Student: The target is a bacterial acyl carrier protein, from a family that shuttles growing acyl chains between enzymes.

Its sequence is: MNDQMSLSNEIQTKVNDLFIKGFEIPSEKLTPTASLYEDLGLDSLDAVDMLVHLEETFKIKVDGERLMEVRTLQNVYDLVAEVARNAGSETVAQHAPALTANV

The starting binder is this nanobody: QVQLVESGGGSVQAGGSLRLSCAASGYTNNNYLVAWFRQAPGKGDERVAVIFISSGVSNYADSVKGRFTISQDNAKNTVYLQMNSLKPEDTALYYCASKDVENFLGDYNNWGQGTQVTVSS

Predicted structure:
Amino acid sequence: MNDQMSLSNEIQTKVNDLFIKGFEIPSEKLTPTASLYEDLGLDSLDAVDMLVHLEETFKIKVDGERLMEVRTLQNVYDLVAEVARNAGSETVAQHAPALTANV
Amino acid sequence: QVQLVESGGGSVQAGGSLRLSCAASGYTNNNYLVAWFRQAPGKGDERVAVIFISSGVSNYADSVKGRFTISQDNAKNTVYLQMNSLKPEDTALYYCASKDVENFLGDYNNWGQGTQVTVSS
Repeated sequence: MNDQMSLSNEIQTKVNDLFIKGFEIPSEKLTPTASLYEDLGLDSLDAVDMLVHLEETFKIKVDGERLMEVRTLQNVYDLVAEVARNAGSETVAQHAPALTANV
Repeated sequence: QVQLVESGGGSVQAGGSLRLSCAASGYTNNNYLVAWFRQAPGKGDERVAVIFISSGVSNYADSVKGRFTISQDNAKNTVYLQMNSLKPEDTALYYCASKDVENFLGDYNNWGQGTQVTVSS
């Protein structure tokens, strides 16, 4: 319970910081329902930058096709959480996780 | 230190093709992005294509999608931009830029000098 809430808050904070600093998006536009394209103004080139920055920030590997399918900021949060959770369950003894999630 | 050198620019008739090269030196790993930008006379910069060198994941601006292809030859540390079905509107100074993934919050920090592409009607 507490670990899952802490991971969710860490994901949202780091993703929002990425959008503010990496894409110069005003923080007031970063609502969970915001459309990446229509509200936040990202394009298909930004999706590649986003993929790379998410992978570095969270030390995960994200399927580019999956990332291109997300539409809202909440979808990005959910995708990162899903990938981090799956990586933790598959690689528990591999090495230190990129997130604070259970290894 | 990282250096980027473009080549392959020139003049071509509309409908023609050109291939640009961006030779990169000074990188010790493949954990970086390369993008092609262009600047037409009297206009701001436009990023037209990007590739993540480590995985080859790439994408394009809508204005060039289906006509331009970005690719890489890691043995030569070179990124290519294949430009097909060229239009007069593609006339611009084309240049490549790169950034390390570890500098994920910064702008592109390595820039080439550019190579001119001129498309006549």

Which site does it cover?

Tutor: A mostly helical surface where the target's hydrophobic Leu45, Val48, Leu51 and Val52 lie among acidic Asp46, Asp49 and Glu56. All three CDR loops of the binder take part, and its framework Arg47 forms salt bridges with Asp46 and Asp49. Numbering runs sequentially along each chain, without an antibody scheme. Every structure here, and every gain, loss or tie, is computed rather than measured.

Student: The starting design is our first reference. What happens with aspartate in place of its Val50 and isoleucine in place of Val101?

Tutor: Predicted binding is far weaker. In the reference, Val50 in CDR2 rests against target Leu45 and Val48, while Val101 in CDR3 meets target Val52 and Glu56. The variant cannot be placed reliably. Burying a negative charge on a hydrophobic patch near target Asp49 is plausibly costly, but either substitution could contribute.

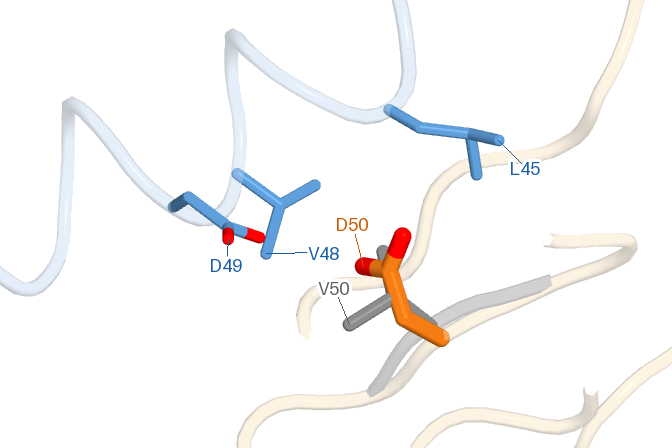
Aspartate in place of Val50, overlaid on the reference pose near target Leu45, Val48 and Asp49, with the old side chain gray, the new one orange and target residues blue. Each close-up shows one of several predicted models, with close polar atoms joined by dashes; the discussion ignores those that don't recur across predictions.

Student: What about valine in place of Leu33?

Tutor: It scores far below the reference. Leu33, in CDR1, lies against target Asp49 and Val52, and no dependable complex emerges with valine. Both are hydrophobic, so the shorter reach or different branching may be the trouble.

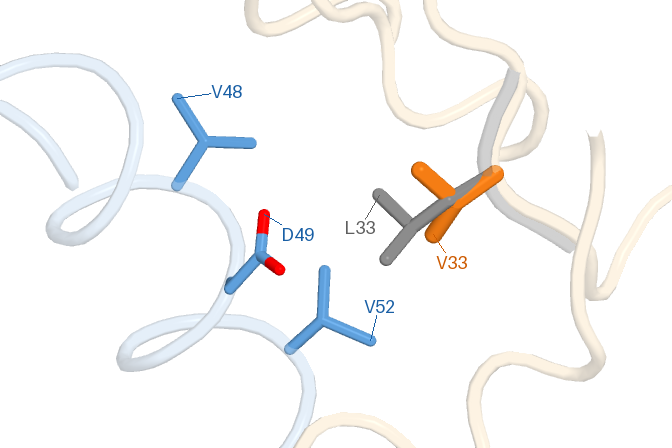
Valine in place of Leu33, overlaid on the reference pose beside target Val48, Asp49 and Val52.

Student: And isoleucine in place of Leu33, with histidine in place of Asn59?

Tutor: That pair is computed to be highly unfavorable. Asn59, in CDR2, normally touches target Ser44 and hydrogen-bonds to its backbone. The variant's geometry is uncertain, so I can only infer that it disturbs this bond, Leu33's fit, or both.

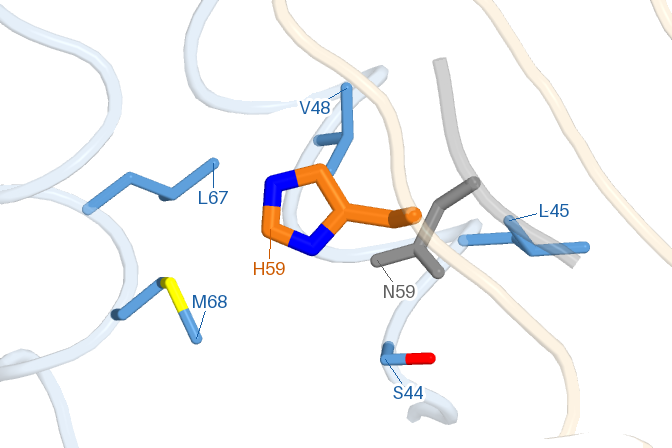
Histidine in place of Asn59, with target Ser44, Leu45, Val48 and Met68.

Student: Suppose we have phenylalanine in place of Asn59 and leucine in place of Phe104.

Tutor: This is expected to reduce affinity sharply. Phe104, in CDR3, leans on target His53 in the reference, but the new contacts cannot be assigned. A phenyl ring at 59 cannot hydrogen-bond as asparagine does, which is a possible cause, though this pair alone does not establish it.

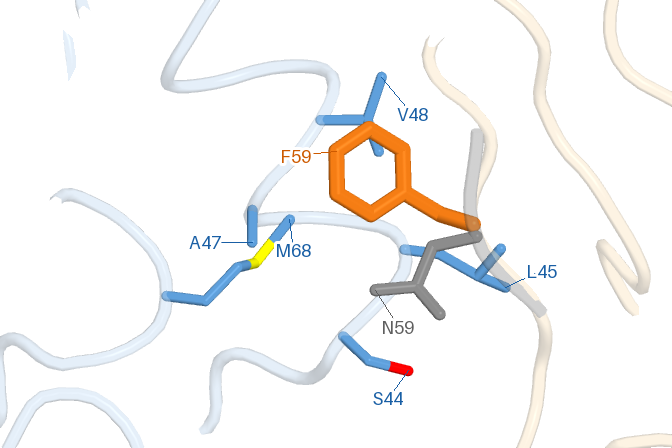
Phenylalanine in place of Asn59, overlaid on the reference pose near target Ser44, Val48 and Met68.

Student: What does proline in place of Gly106 do?

Tutor: It is predicted to boost binding, and this variant becomes the reference. The CDR3 glycine has no consistent partner, whereas proline rests on target Glu24. Binder Phe104 also gains target Leu18 and Gly22, although binder Leu105 leaves target Lys21. Proline restricts the backbone, so it may hold the loop in a shape that suits this surface.

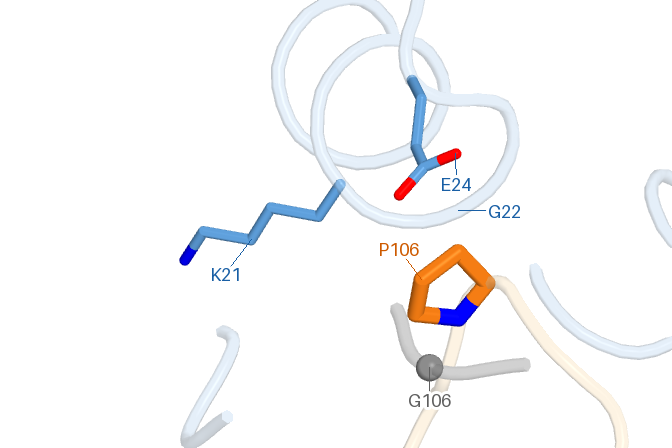
Proline in place of Gly106, with the earlier binder overlaid on the new pose, near target Lys21, Gly22 and Glu24.

Student: With Pro106 kept, how does arginine in place of Lys99 fare?

Tutor: Predicted binding is essentially unchanged, so lysine stays. Arginine preserves this CDR3 position's salt bridge to target Asp49 and adds a hydrogen bond to target His53. However, binder Val101 loses target Glu56, and binder Phe104 loses target Leu18 and Gly22. The gain and losses may cancel.

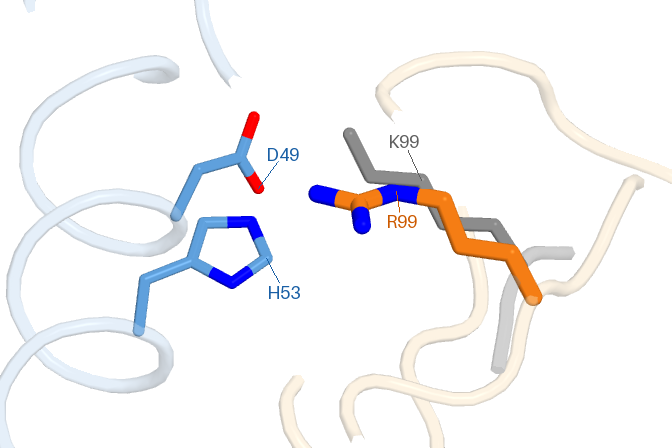
Arginine in place of Lys99, with target Asp49 and His53.

Student: How about threonine in place of Val50 and aspartate in place of Pro106?

Tutor: The variant scores far below the reference. Threonine still touches target Leu45 and Val48, but aspartate gives up proline's contact with target Glu24, and binder Lys99 loses its bridge to target Asp49. A hydroxyl on the hydrophobic patch and an acid near Glu24 could each be responsible.

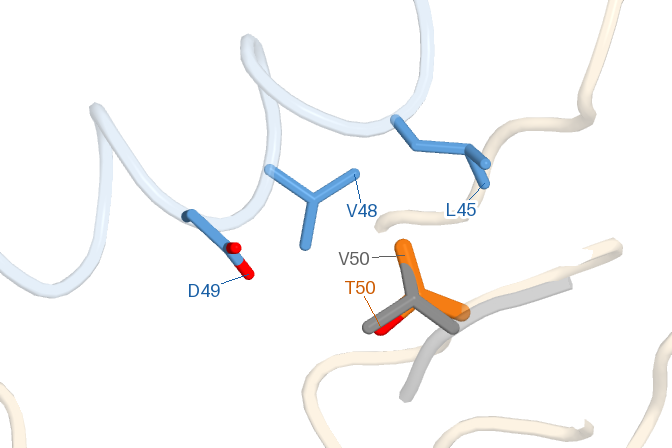
Threonine in place of Val50, with target Leu45, Val48 and Asp49.

Student: What about leucine in place of Phe104 by itself?

Tutor: It scores about level with the reference, which keeps phenylalanine. Leucine retains target His53 but not Leu18 or Gly22, and binder Val101 slips off target Glu56. The aromatic ring therefore seems dispensable. That casts suspicion on Phe59 in the earlier pair, although that variant lacks Pro106.

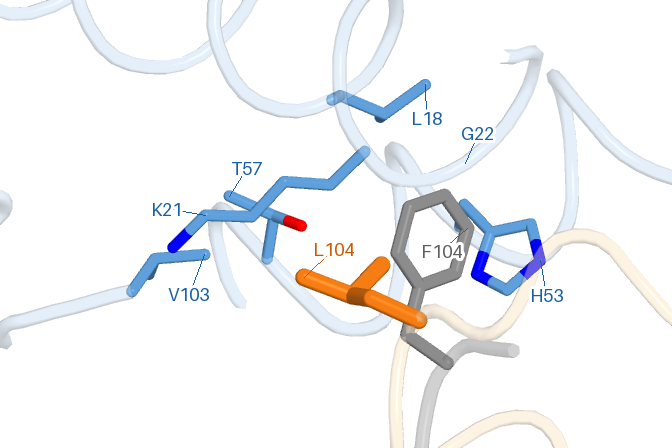
Leucine in place of Phe104, with target Leu18, Lys21, Gly22 and His53.

Student: And leucine in place of Val50, together with glutamate in place of Pro106?

Tutor: They are predicted to diminish binding greatly, leaving no trustworthy arrangement to inspect. Leucine may crowd target Leu45 and Val48, where valine fits, while glutamate removes proline's constraint and could repel target Glu24. Their effects cannot be separated.

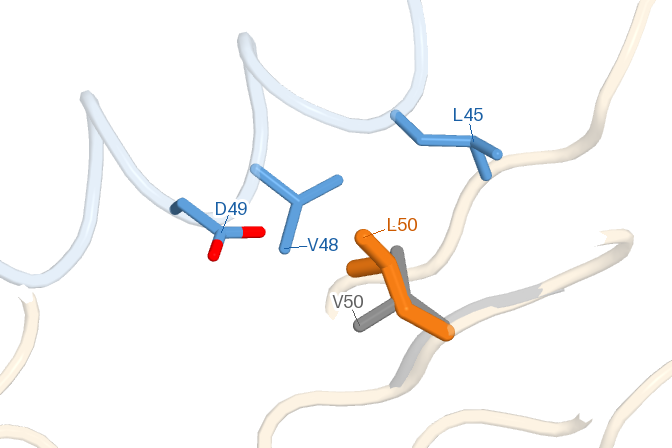
Leucine in place of Val50, overlaid on the reference pose beside target Leu45, Val48 and Asp49.

Student: What follows from leucine in place of Asn59?

Tutor: Predicted binding is weaker. Asparagine contacts target Ser44 and Met68; leucine keeps Met68 and reaches Val48 but forfeits the hydrogen bond to Ser44. The backbone of binder Tyr60 also loses its bond to that serine, and binder Phe104 leaves target Gly22. Hydrophobic contact apparently does not repay the lost polar anchoring.

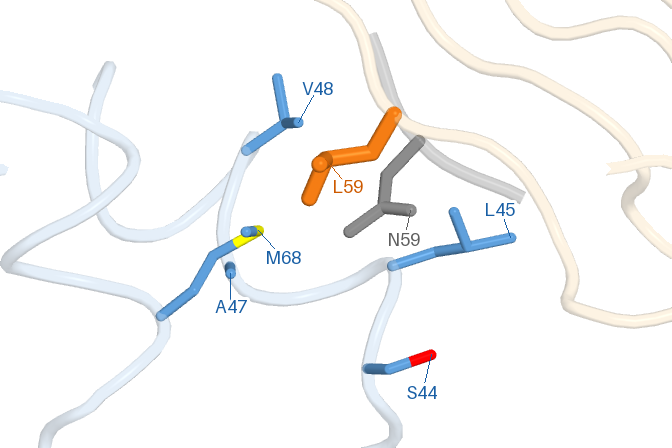
Leucine in place of Asn59, with target Ser44, Val48 and Met68.

Student: How does tryptophan in place of Val50 compare?

Tutor: It is computed to be very unfavorable, with no convincing docked position. The indole is probably too large for valine's space against target Leu45 and Val48. As a lone substitution, it shows that a change at 50 can be enough to undo the modelled interface.

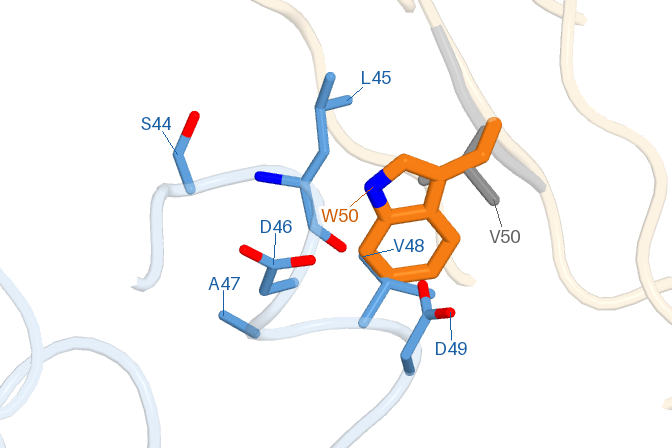
Tryptophan in place of Val50, overlaid on the reference pose along target Ser44 through Asp49.

Student: And isoleucine in place of Val57?

Tutor: The computed effect is neutral, and valine is retained. This CDR2 valine touches target Val48 and Leu51, while isoleucine touches only Leu51. The position seems to accept an extra methyl group without profiting from it.

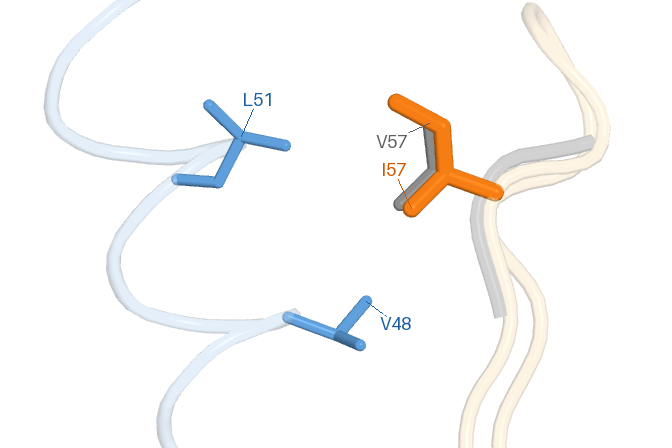
Isoleucine in place of Val57, with target Val48 and Leu51.

Student: What about arginine in place of Val101 and phenylalanine in place of Pro106?

Tutor: The combination is expected to reduce affinity. In this reference Val101 meets target Val52, His53 and Glu56. Arginine drops His53 but forms salt bridges with target Glu55 and Glu56. Phenylalanine loses proline's contact with target Glu24, merely grazing Lys21 and Gly22, and binder Phe104 loses Gly22. New salt bridges thus do not guarantee a net gain, though arginine's own effect is unresolved.

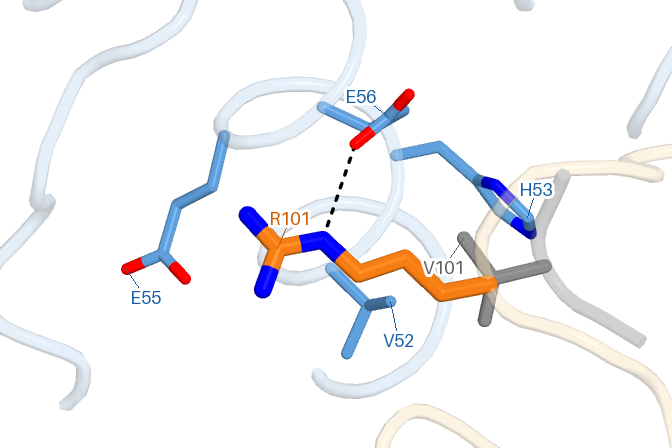
Arginine in place of Val101, with target Val52, His53, Glu55 and Glu56.

Student: Consider phenylalanine in place of Leu33 and arginine in place of Tyr108.

Tutor: Predicted binding is much weaker, and the binder's placement becomes uncertain. In the reference, Leu33 presses on target Asp49, which Tyr108 in CDR3 only brushes. Arginine might seem suited to that acid, but the ring at 33 may not fit, or tyrosine may support the loop.

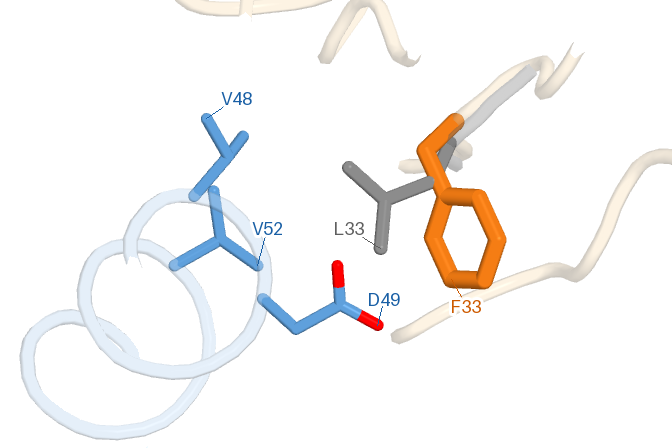
Phenylalanine in place of Leu33, overlaid on the reference pose near target Val48, Asp49 and Val52.

Student: What does leucine in place of Val101 do?

Tutor: It scores below the reference. Leucine keeps target Val52 but loses valine's contacts with His53 and Glu56. The larger side chain touches less here, suggesting that valine's compact shape fits this helix better.

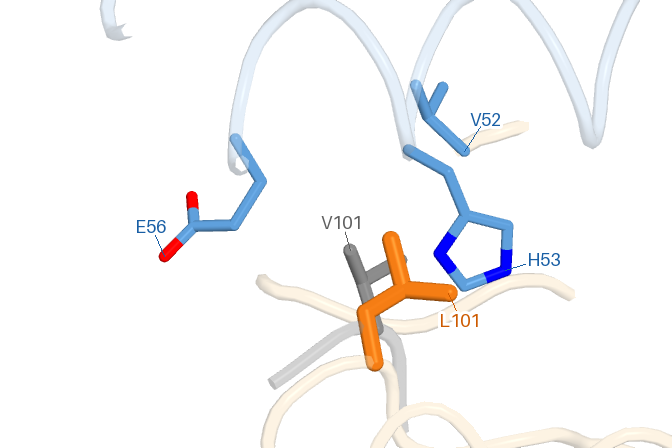
Leucine in place of Val101, with target Val52, His53 and Glu56.

Student: And tyrosine in place of Glu102, with threonine in place of Leu105?

Tutor: Together they are expected to enhance affinity, and both enter the reference. Tyrosine, like glutamate, only skims target Glu56. Threonine lightly touches target Gly22, where leucine has no stable contact, and binder Pro106 now settles against Gly22 too. These small shifts explain little. Removing a negative charge near Glu56 may help, as may a better-seated CDR3, but neither substitution can be credited alone.

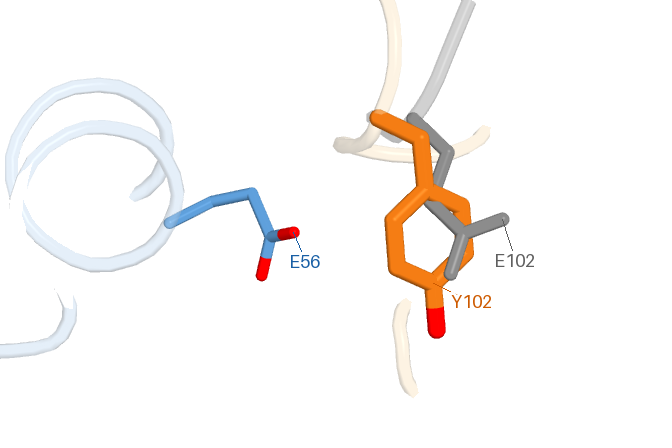
Tyrosine in place of Glu102, with target Glu56.

Student: From there, what about serine in place of Thr105 and leucine in place of Pro106?

Tutor: That is predicted to diminish binding severely. Serine loses threonine's light contact. Leucine keeps target Gly22 but exchanges Glu24 for Phe23, while binder Phe104 loses target Gly22, Phe23 and Asp49. The loop may rearrange without proline, though serine could share the blame.

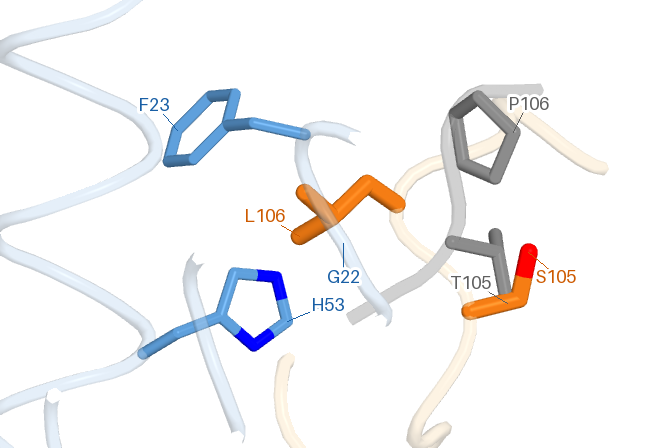
Leucine in place of Pro106 and serine in place of Thr105, with the earlier binder overlaid on the new pose, near target Gly22, Phe23 and His53.

Student: Which design is best overall?

Tutor: The one carrying Tyr102, Thr105 and Pro106. It scores far above the starting design, and its interface is predicted with moderate confidence.

Its sequence is: QVQLVESGGGSVQAGGSLRLSCAASGYTNNNYLVAWFRQAPGKGDERVAVIFISSGVSNYADSVKGRFTISQDNAKNTVYLQMNSLKPEDTALYYCASKDVYNFTPDYNNWGQGTQVTVSS

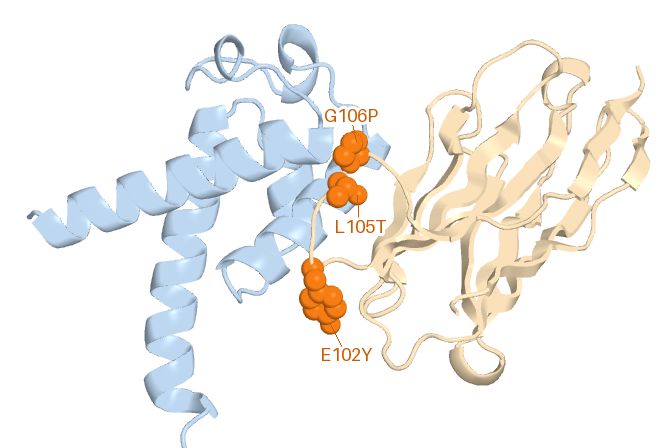
The whole final complex, with the target pale blue, the binder pale orange and side chains that differ from the start as orange spheres.

Student: So what does this target want from a binder?

Tutor: The predictions favor closely fitted hydrophobic side chains over target Leu45, Val48, Leu51 and Val52, supplied by binder Leu33, Val50, Phe52, Val57 and Val101. Around them, the binder's positive Arg47 and Lys99 pair with the target's aspartates, and Asn59 and the Tyr60 backbone hydrogen-bond to target Ser44. In CDR3, the models favor proline at 106, against target Gly22 and Glu24, plus Tyr102 and Thr105 as a pair. They tolerate isoleucine at 57, arginine at 99 and leucine at 104.

They argue against reshaping Leu33, making Val50 larger or polar, lengthening Val101, sacrificing Asn59's hydrogen bond or replacing Pro106, although the evidence on polarity at 50 and on proline's replacements comes from paired substitutions.